Scientist: The target is a YqcC family protein from Neptunicella marina: MNDKDIYLITKYLLTELERHLVASHKWQIAPLDIHQLNSTAPFSCDVMPFENWLQFIFIPKMHVLVDAKHPLPSNMQLLPMAEQSWAGESNLQALLSVLEQFDLHYAGDNA

The starting minibinder is: SAVEALKVLLKKVLEASEEWGEPPPEGLLEEIADYLIKRYIKDEEEAERAKKEMEEIIKELDEEYEERRKEKEEKQ

Computed backbone of the complex, before any changes:
């Protein structure tokens, strides 16, 4: 049996991810601003907030890979990162479900 | 500036590739920059200027990545 077209599934999930990030107020609408990216970790570590990483790194990279049919990552653990980053927040079930779907579809390492 | 933000984002893409020892697909940085410029820079003149500036920045990033990769190979 042929696998489902992972590119089509990924494109759908990317659309859902953006929609739920926007709905959860985790999507930055303002123009790109270096001050926002640089000021997120001024003294302790140079760590980008997970929602910014999703918006500005993950989603753009995955769209490019999908549209050009480039090789896709073989290992993805987005849900654990979200649970850690957004600990204590409520009403994120739909957003977390999308990230879980990414992890499920990308967890298929062959033995 | 938007260009400086783009440079930071592209460096993070390369850092992930270095950790895994897998080079990014050819042209990936250019494609990501084009996506972000088109999506997030509203002013057409600013977007065109950013595209030009990113071409040179991407060349520098690719050269730095290749130089670090060759350095690791020589030490092995």

All structures and binding effects discussed here are computed predictions, not laboratory measurements.

What does L9F do in the binder's first helix?

Colleague: It scores far below the starting design, our baseline. Leu9 rests against the target's hydrophobic Leu37, Phe56 and Ile57, whereas the mutant has no reliable placement. A rigid ring may fit that patch poorly.

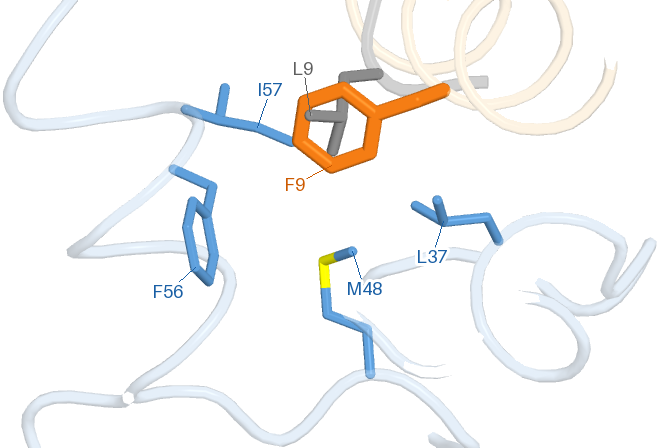
L9F, with the old side chain gray, the new one orange, and target Leu37, Met48, Phe56 and Ile57 blue. Dashes in these pictures mark polar contacts in a single prediction; the text counts only contacts that most of the models share.

Scientist: What about A16L, along the same helix?

Colleague: Predicted binding is improved, making this the baseline. Ala16 had no consistent contact, but leucine reaches target Trp53 and Lys61, plausibly filling empty space. The binder's Trp20 also gains target Phe58 and Pro73.

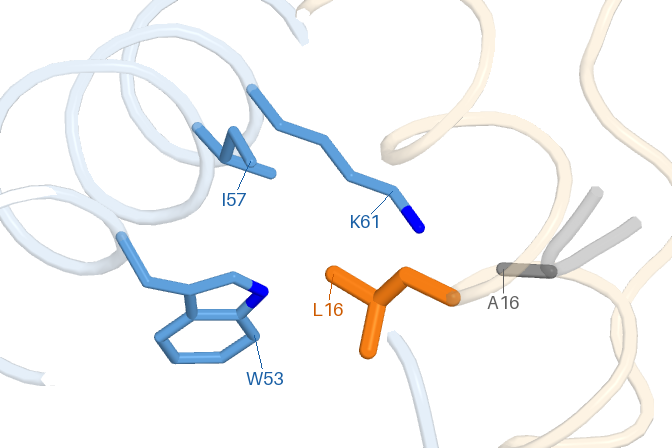
A16L beside target Trp53, Ile57 and Lys61.

Scientist: And S1H, at the binder's tip?

Colleague: Predicted binding is essentially unchanged, so Ser1 stays. Serine only grazes target Asp33 and Ile34, and histidine finds no lasting partner, suggesting this position contributes little.

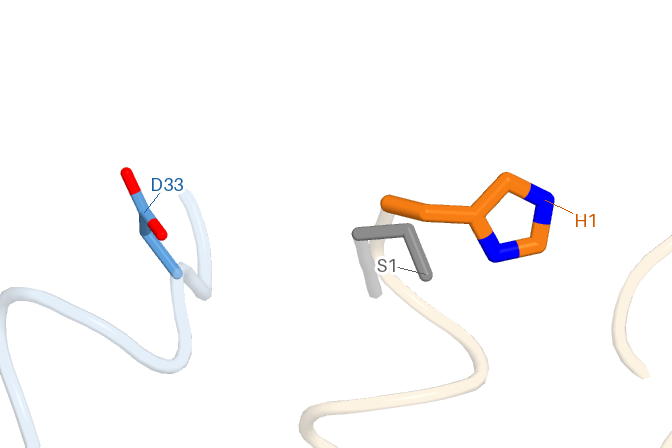
S1H near target Asp33.

Scientist: How does L9R fare?

Colleague: It is far inferior by the score. Arginine keeps target Leu37 and Phe56 but loses Leu32 and Ile57, and binder Glu31 loses its hydrogen bond to target His70. Placing a charge among hydrophobic residues is probably costly.

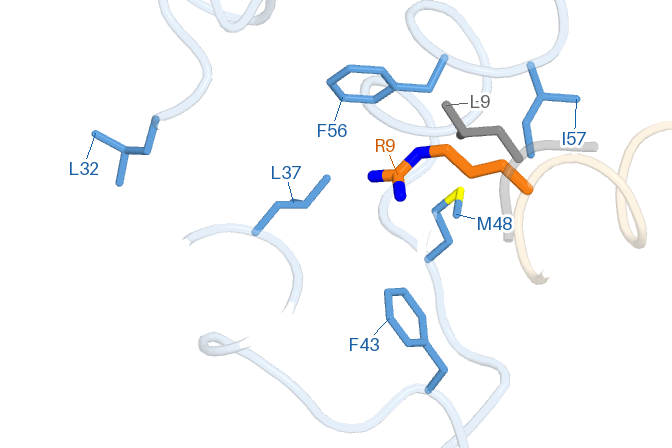
L9R among target Leu32, Leu37, Phe56 and Ile57.

Scientist: Suppose K12G in the first helix comes with E22L in the following loop.

Colleague: That mutant scores above the baseline and replaces it. Position 22 trades a salt bridge with target Lys61 for nonpolar contact with target Pro71, Leu72 and Pro73. Position 12 gives up target Met48 and now only brushes Ile57, while binder Val13 and Trp20 settle against target Lys61. The loop's new hydrophobic contact may explain the gain, but neither swap is isolated.

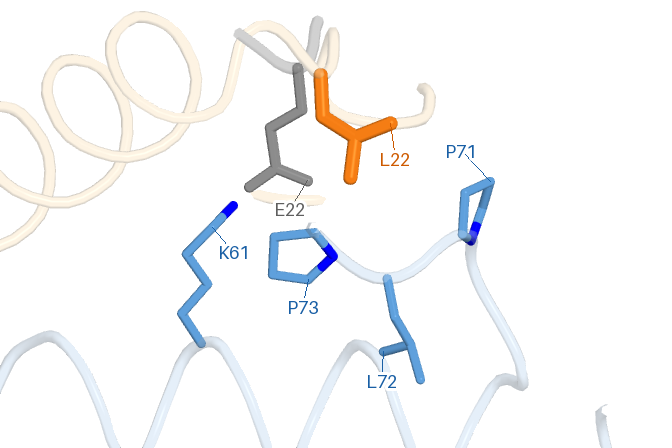
E22L with target Lys61, Pro71, Leu72 and Pro73.

Scientist: What happens with the reversal L16A?

Colleague: Predicted binding is reduced, so Leu16 stays. Alanine hardly reaches target Trp53 and Lys61, and binder Trp20 loses target Met62. This supports the idea that the site needs more than a methyl group.

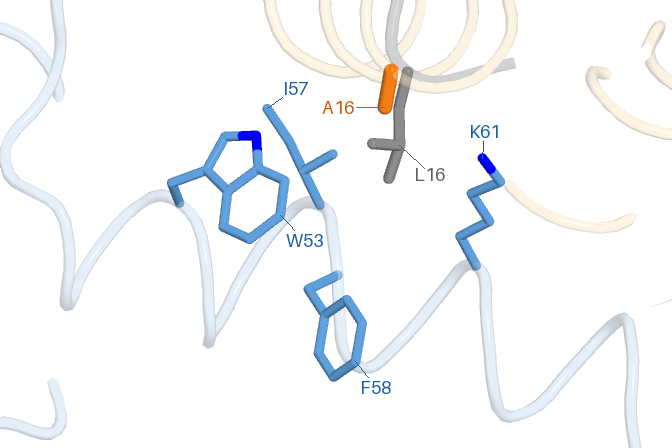
L16A beside target Trp53, Ile57, Phe58 and Lys61.

Scientist: And A2K together with L9F, both in the first helix?

Colleague: The pair scores far below the baseline. Ala2 only skimmed target Leu32, while Leu9 sat against the hydrophobic patch, and now no dependable complex emerges. L9F is the likelier cause, having done the same alone.

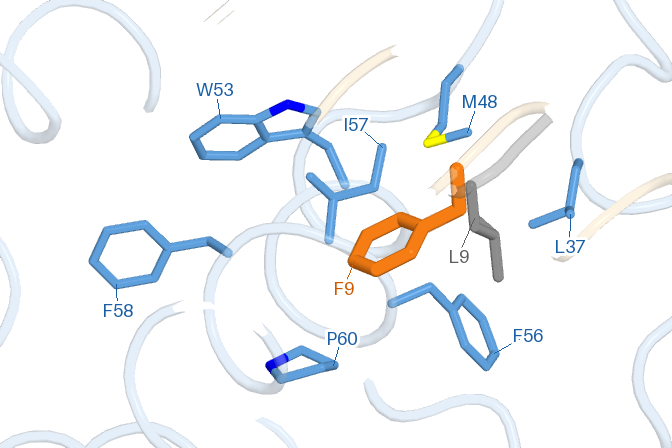
L9F overlaid on the earlier pose, near target Leu37, Phe56 and Ile57.

Scientist: How about A5S and L16K, with E31Q and I32T in the second helix?

Colleague: Predicted binding is greatly reduced, and the binder's placement becomes uncertain. Ala5 was peripheral, but Leu16 met target Trp53 and Lys61, and binder Glu31 and Ile32 both leaned on target Val64. Making positions 16 and 32 charged or polar may spoil that packing, though the swaps cannot be separated.

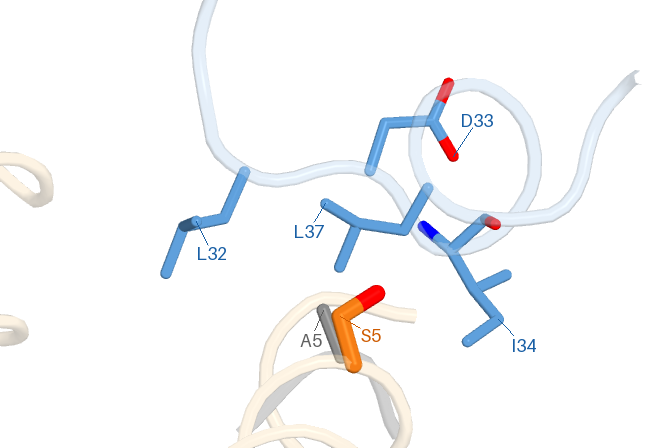
A5S overlaid on the earlier pose, near target Leu32, Asp33, Ile34 and Leu37.

Scientist: What of S1A with S17D, late in the first helix?

Colleague: This mutant is inferior by the score. Position 1 grazes target Ile34 either way, while Asp17 replaces serine's hydrogen bond to target Lys61 with a salt bridge. The contacts alone don't explain the drop; perhaps stripping water from the carboxylate costs more than the pairing returns.

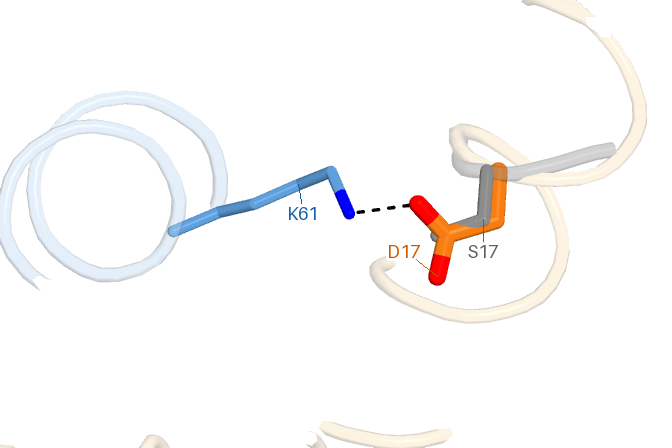
S17D beside target Lys61.

Scientist: What does L9W do?

Colleague: It is predicted to weaken binding sharply. Leucine's fit against target Leu37, Phe56 and Ile57 gives way to an unreliable arrangement. Like phenylalanine, tryptophan is probably too bulky here.

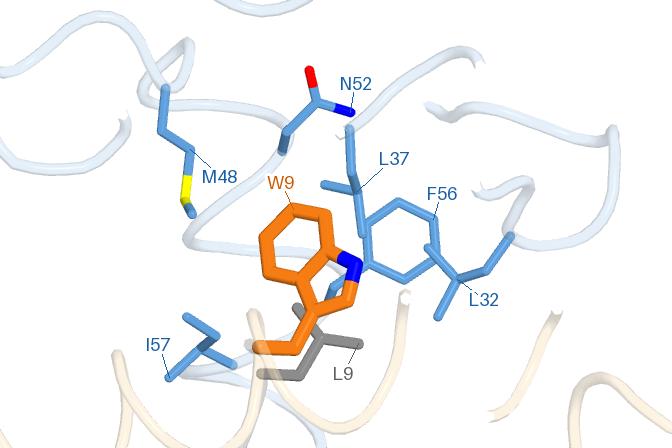
L9W among target Leu32, Leu37, Phe56 and Ile57.

Scientist: And L22P, in the loop?

Colleague: It is superior by the score and becomes the baseline. Proline keeps target Pro71 and Leu72, though not Pro73. Binder Trp20 leaves target Phe58, Lys61 and Met62 for Trp53, and forms a backbone-to-backbone hydrogen bond with target Ser74. Proline restricts the backbone, so it may hold the loop in a shape suited to that bond.

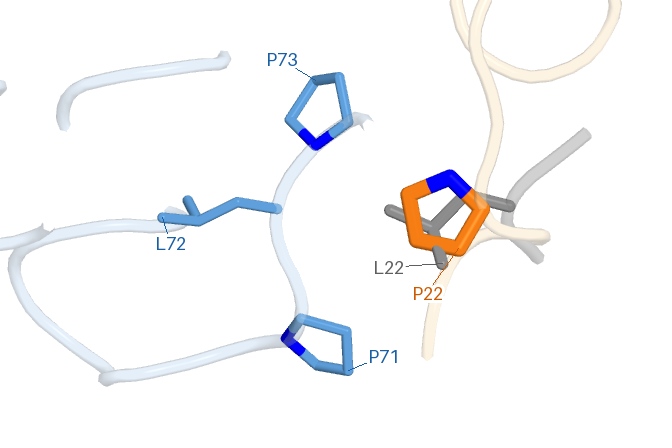
L22P against target Pro71, Leu72 and Pro73.

Scientist: What about V13M in the first helix with G21L in the loop?

Colleague: Predicted binding is much reduced. Position 13 moves from target Lys61 to Ile57, and Leu21 reaches target Trp53, Lys61 and Pro73, where glycine only brushed Pro73. However, binder Trp20 loses its bond to target Ser74, and binder Leu16 and Pro22 lose target Lys61 and Pro71, respectively. The added bulk seems to displace more useful contacts.

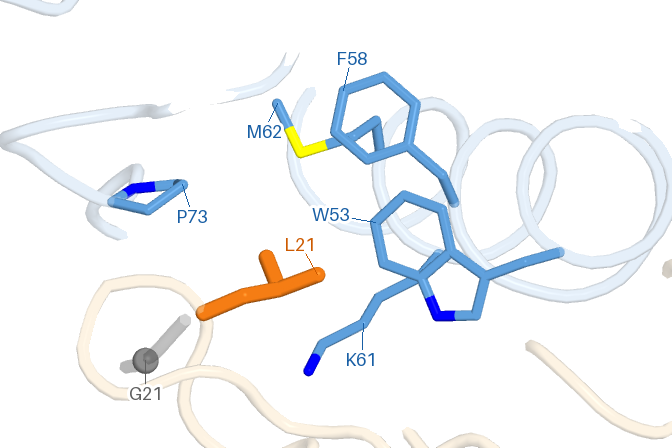
G21L with the old binder overlaid on the new pose, near target Trp53, Lys61 and Pro73.

Scientist: Suppose L9F is paired with Y40V in the second helix.

Colleague: That scores far below the baseline, with no trustworthy bound arrangement. Tyr40 hydrogen-bonded to target Gln55 and lay against Phe56, and valine has neither its hydroxyl nor its reach. Since L9F is so disruptive alone, the cost of Y40V is unclear.

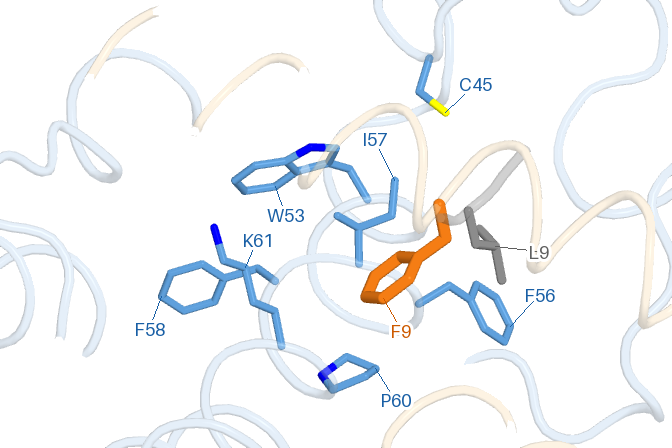
L9F overlaid on the earlier pose, near target Trp53, Phe56 and Ile57.

Scientist: How do L9V, P22V, P25S and Y40W do together?

Colleague: They are far inferior by the score. Val9 keeps target Phe56 and Ile57 but loses Leu32 and Leu37. Trp40 touches target Pro31, Leu32 and Phe56 but lacks the bond to Gln55. In the loop, Val22 covers target Pro71 through Pro73 and Ser25 hydrogen-bonds to target His70, yet binder Trp20 loses its bond to target Ser74. Any of these losses could matter.

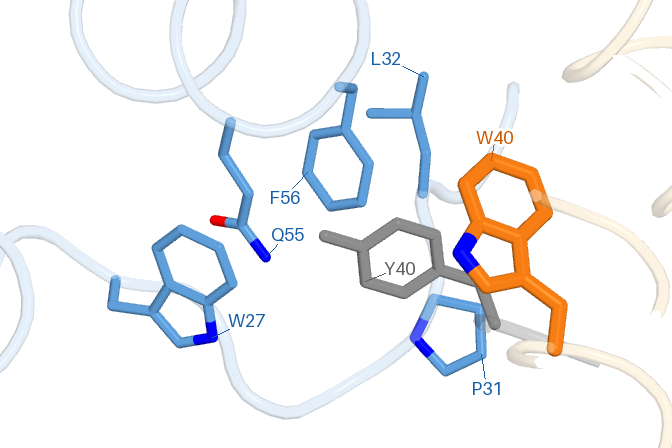
Y40W with target Trp27, Pro31, Leu32, Gln55 and Phe56.

Scientist: And A5M, L9M, E15L and S17D, all in the first helix?

Colleague: They are predicted to weaken binding greatly. The binder shifts, with Met9 retaining only target Phe56 and neither Met5 nor Leu15 finding a stable partner. Asp17 pairs with target Lys61, but binder Trp20 loses target Ser74, Asn75 and Gln77. The damage appears spread along the helix and into the loop.

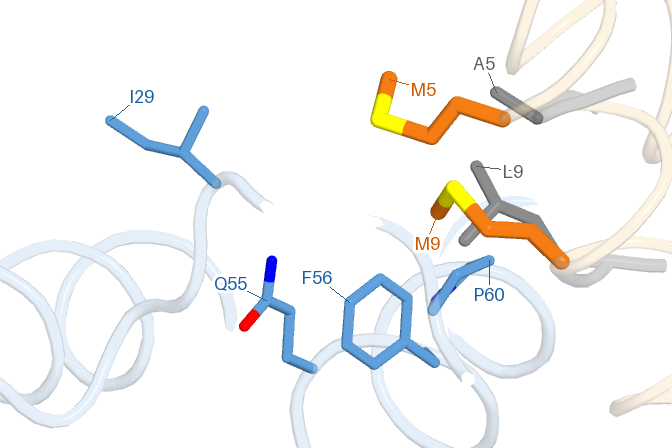
L9M and A5M with the old binder overlaid on the new pose, near target Ile29, Gln55, Phe56 and Pro60.

Scientist: What about A2G and I32V, plus R69Q and K70R in the third helix?

Colleague: This mutant scores above the baseline, and all four swaps carry forward. The smaller Val32 keeps target Val64 but releases Lys61, which gains a hydrogen bond with binder Val13's backbone. Binder Leu16 adds target Phe58. Gly2, Gln69 and Arg70 make no persistent target contact, so I32V is a plausible but unproven source of the gain.

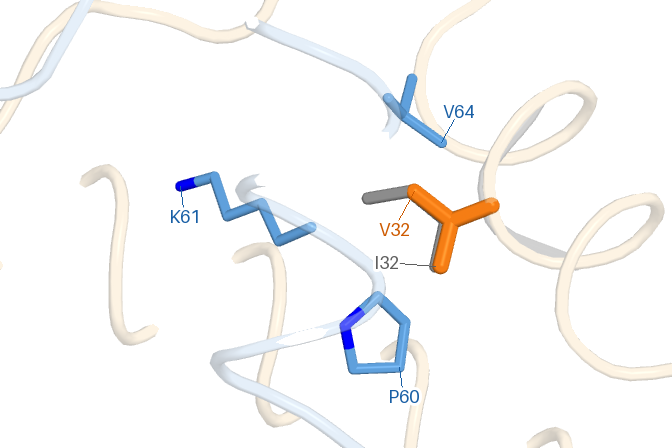
I32V beside target Pro60, Lys61 and Val64.

Scientist: How does E4Q with S17L fare in the first helix?

Colleague: It scores far below the baseline. Position 4 still just skims target Ile34. Leu17 touches target Lys61 but cannot make serine's hydrogen bond, and binder Val13's backbone bond to that lysine also disappears. Together with the Asp17 mutants, this suggests a small, neutral, polar residue suits position 17.

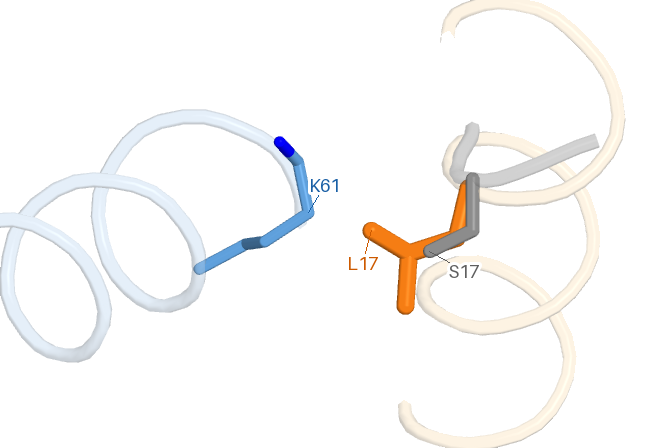
S17L beside target Lys61.

Scientist: And E4T alone?

Colleague: Predicted binding is about the same, so Glu4 stays. Threonine sits more closely against target Ile34, while binder Leu9 loses target Leu37, perhaps an even trade. This tolerance points toward S17L as the previous mutant's problem.

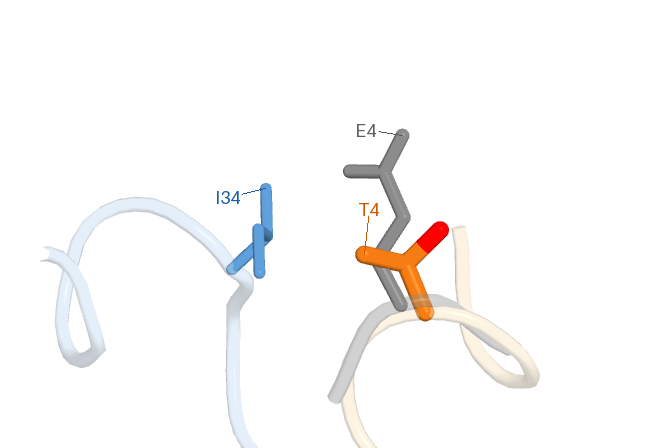
E4T next to target Ile34.

Scientist: What does L16V do?

Colleague: It scores roughly level with the baseline, which keeps Leu16. Valine loses target Phe58 but still meets Trp53 and Lys61, which alanine scarcely reached. A branched hydrophobic side chain of either size seems sufficient.

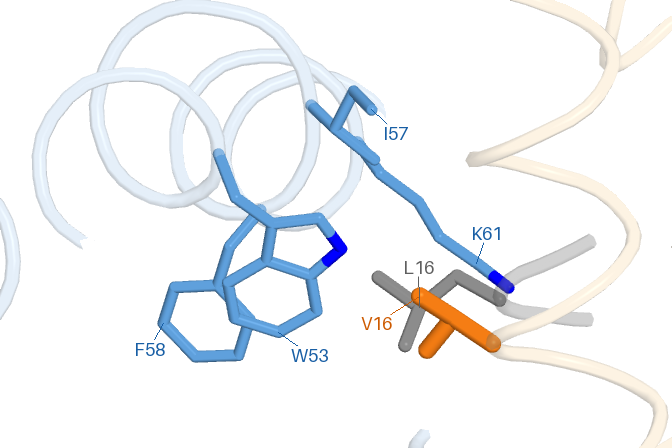
L16V with target Trp53, Ile57, Phe58 and Lys61.

Scientist: Which design is best overall?

Colleague: The one carrying A2G, K12G, A16L, E22P, I32V, R69Q and K70R. It scores far above the start, and its interface is predicted with confidence.

Its sequence is: SGVEALKVLLKGVLELSEEWGPPPPEGLLEEVADYLIKRYIKDEEEAERAKKEMEEIIKELDEEYEERQREKEEKQ

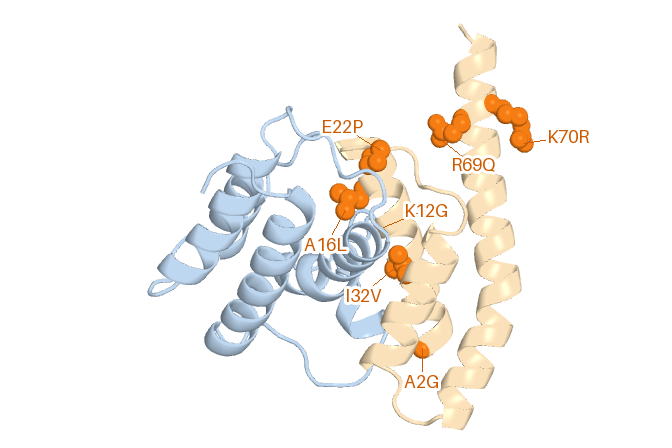
The final complex, with the target pale blue, the binder pale orange, and side chains that differ from the start as orange spheres.

Scientist: So what does this target want from a binder?

Colleague: In the first helix, the predictions favor leucine at position 9 against target Leu32, Leu37, Phe56 and Ile57, leucine or valine at 16 against target Trp53, and Val13 and Ser17 around target Lys61. Next comes Trp20, contacting target Trp53 and Asn75 through Leu78 while its backbone bonds to Ser74, then glycine at 21 and proline at 22 beside target Pro71 through Pro73.

In the second helix, binder Glu31 and Val32 cover target Val64, and binder Tyr40 bonds to target Gln55. Binder Tyr35 and Leu36 meet target Pro60, and binder Arg39 pairs with target Glu18, although no swap tests those three or Trp20.

The predictions argue against aromatic residues or arginine at position 9 and alanine at 16. Less directly, from combined swaps, they disfavor aspartate or leucine at 17 and extra bulk at 13 and 21. New contacts appear to be a poor trade when they cost Leu9's fit or the hydrogen bonds to target Lys61 and Ser74.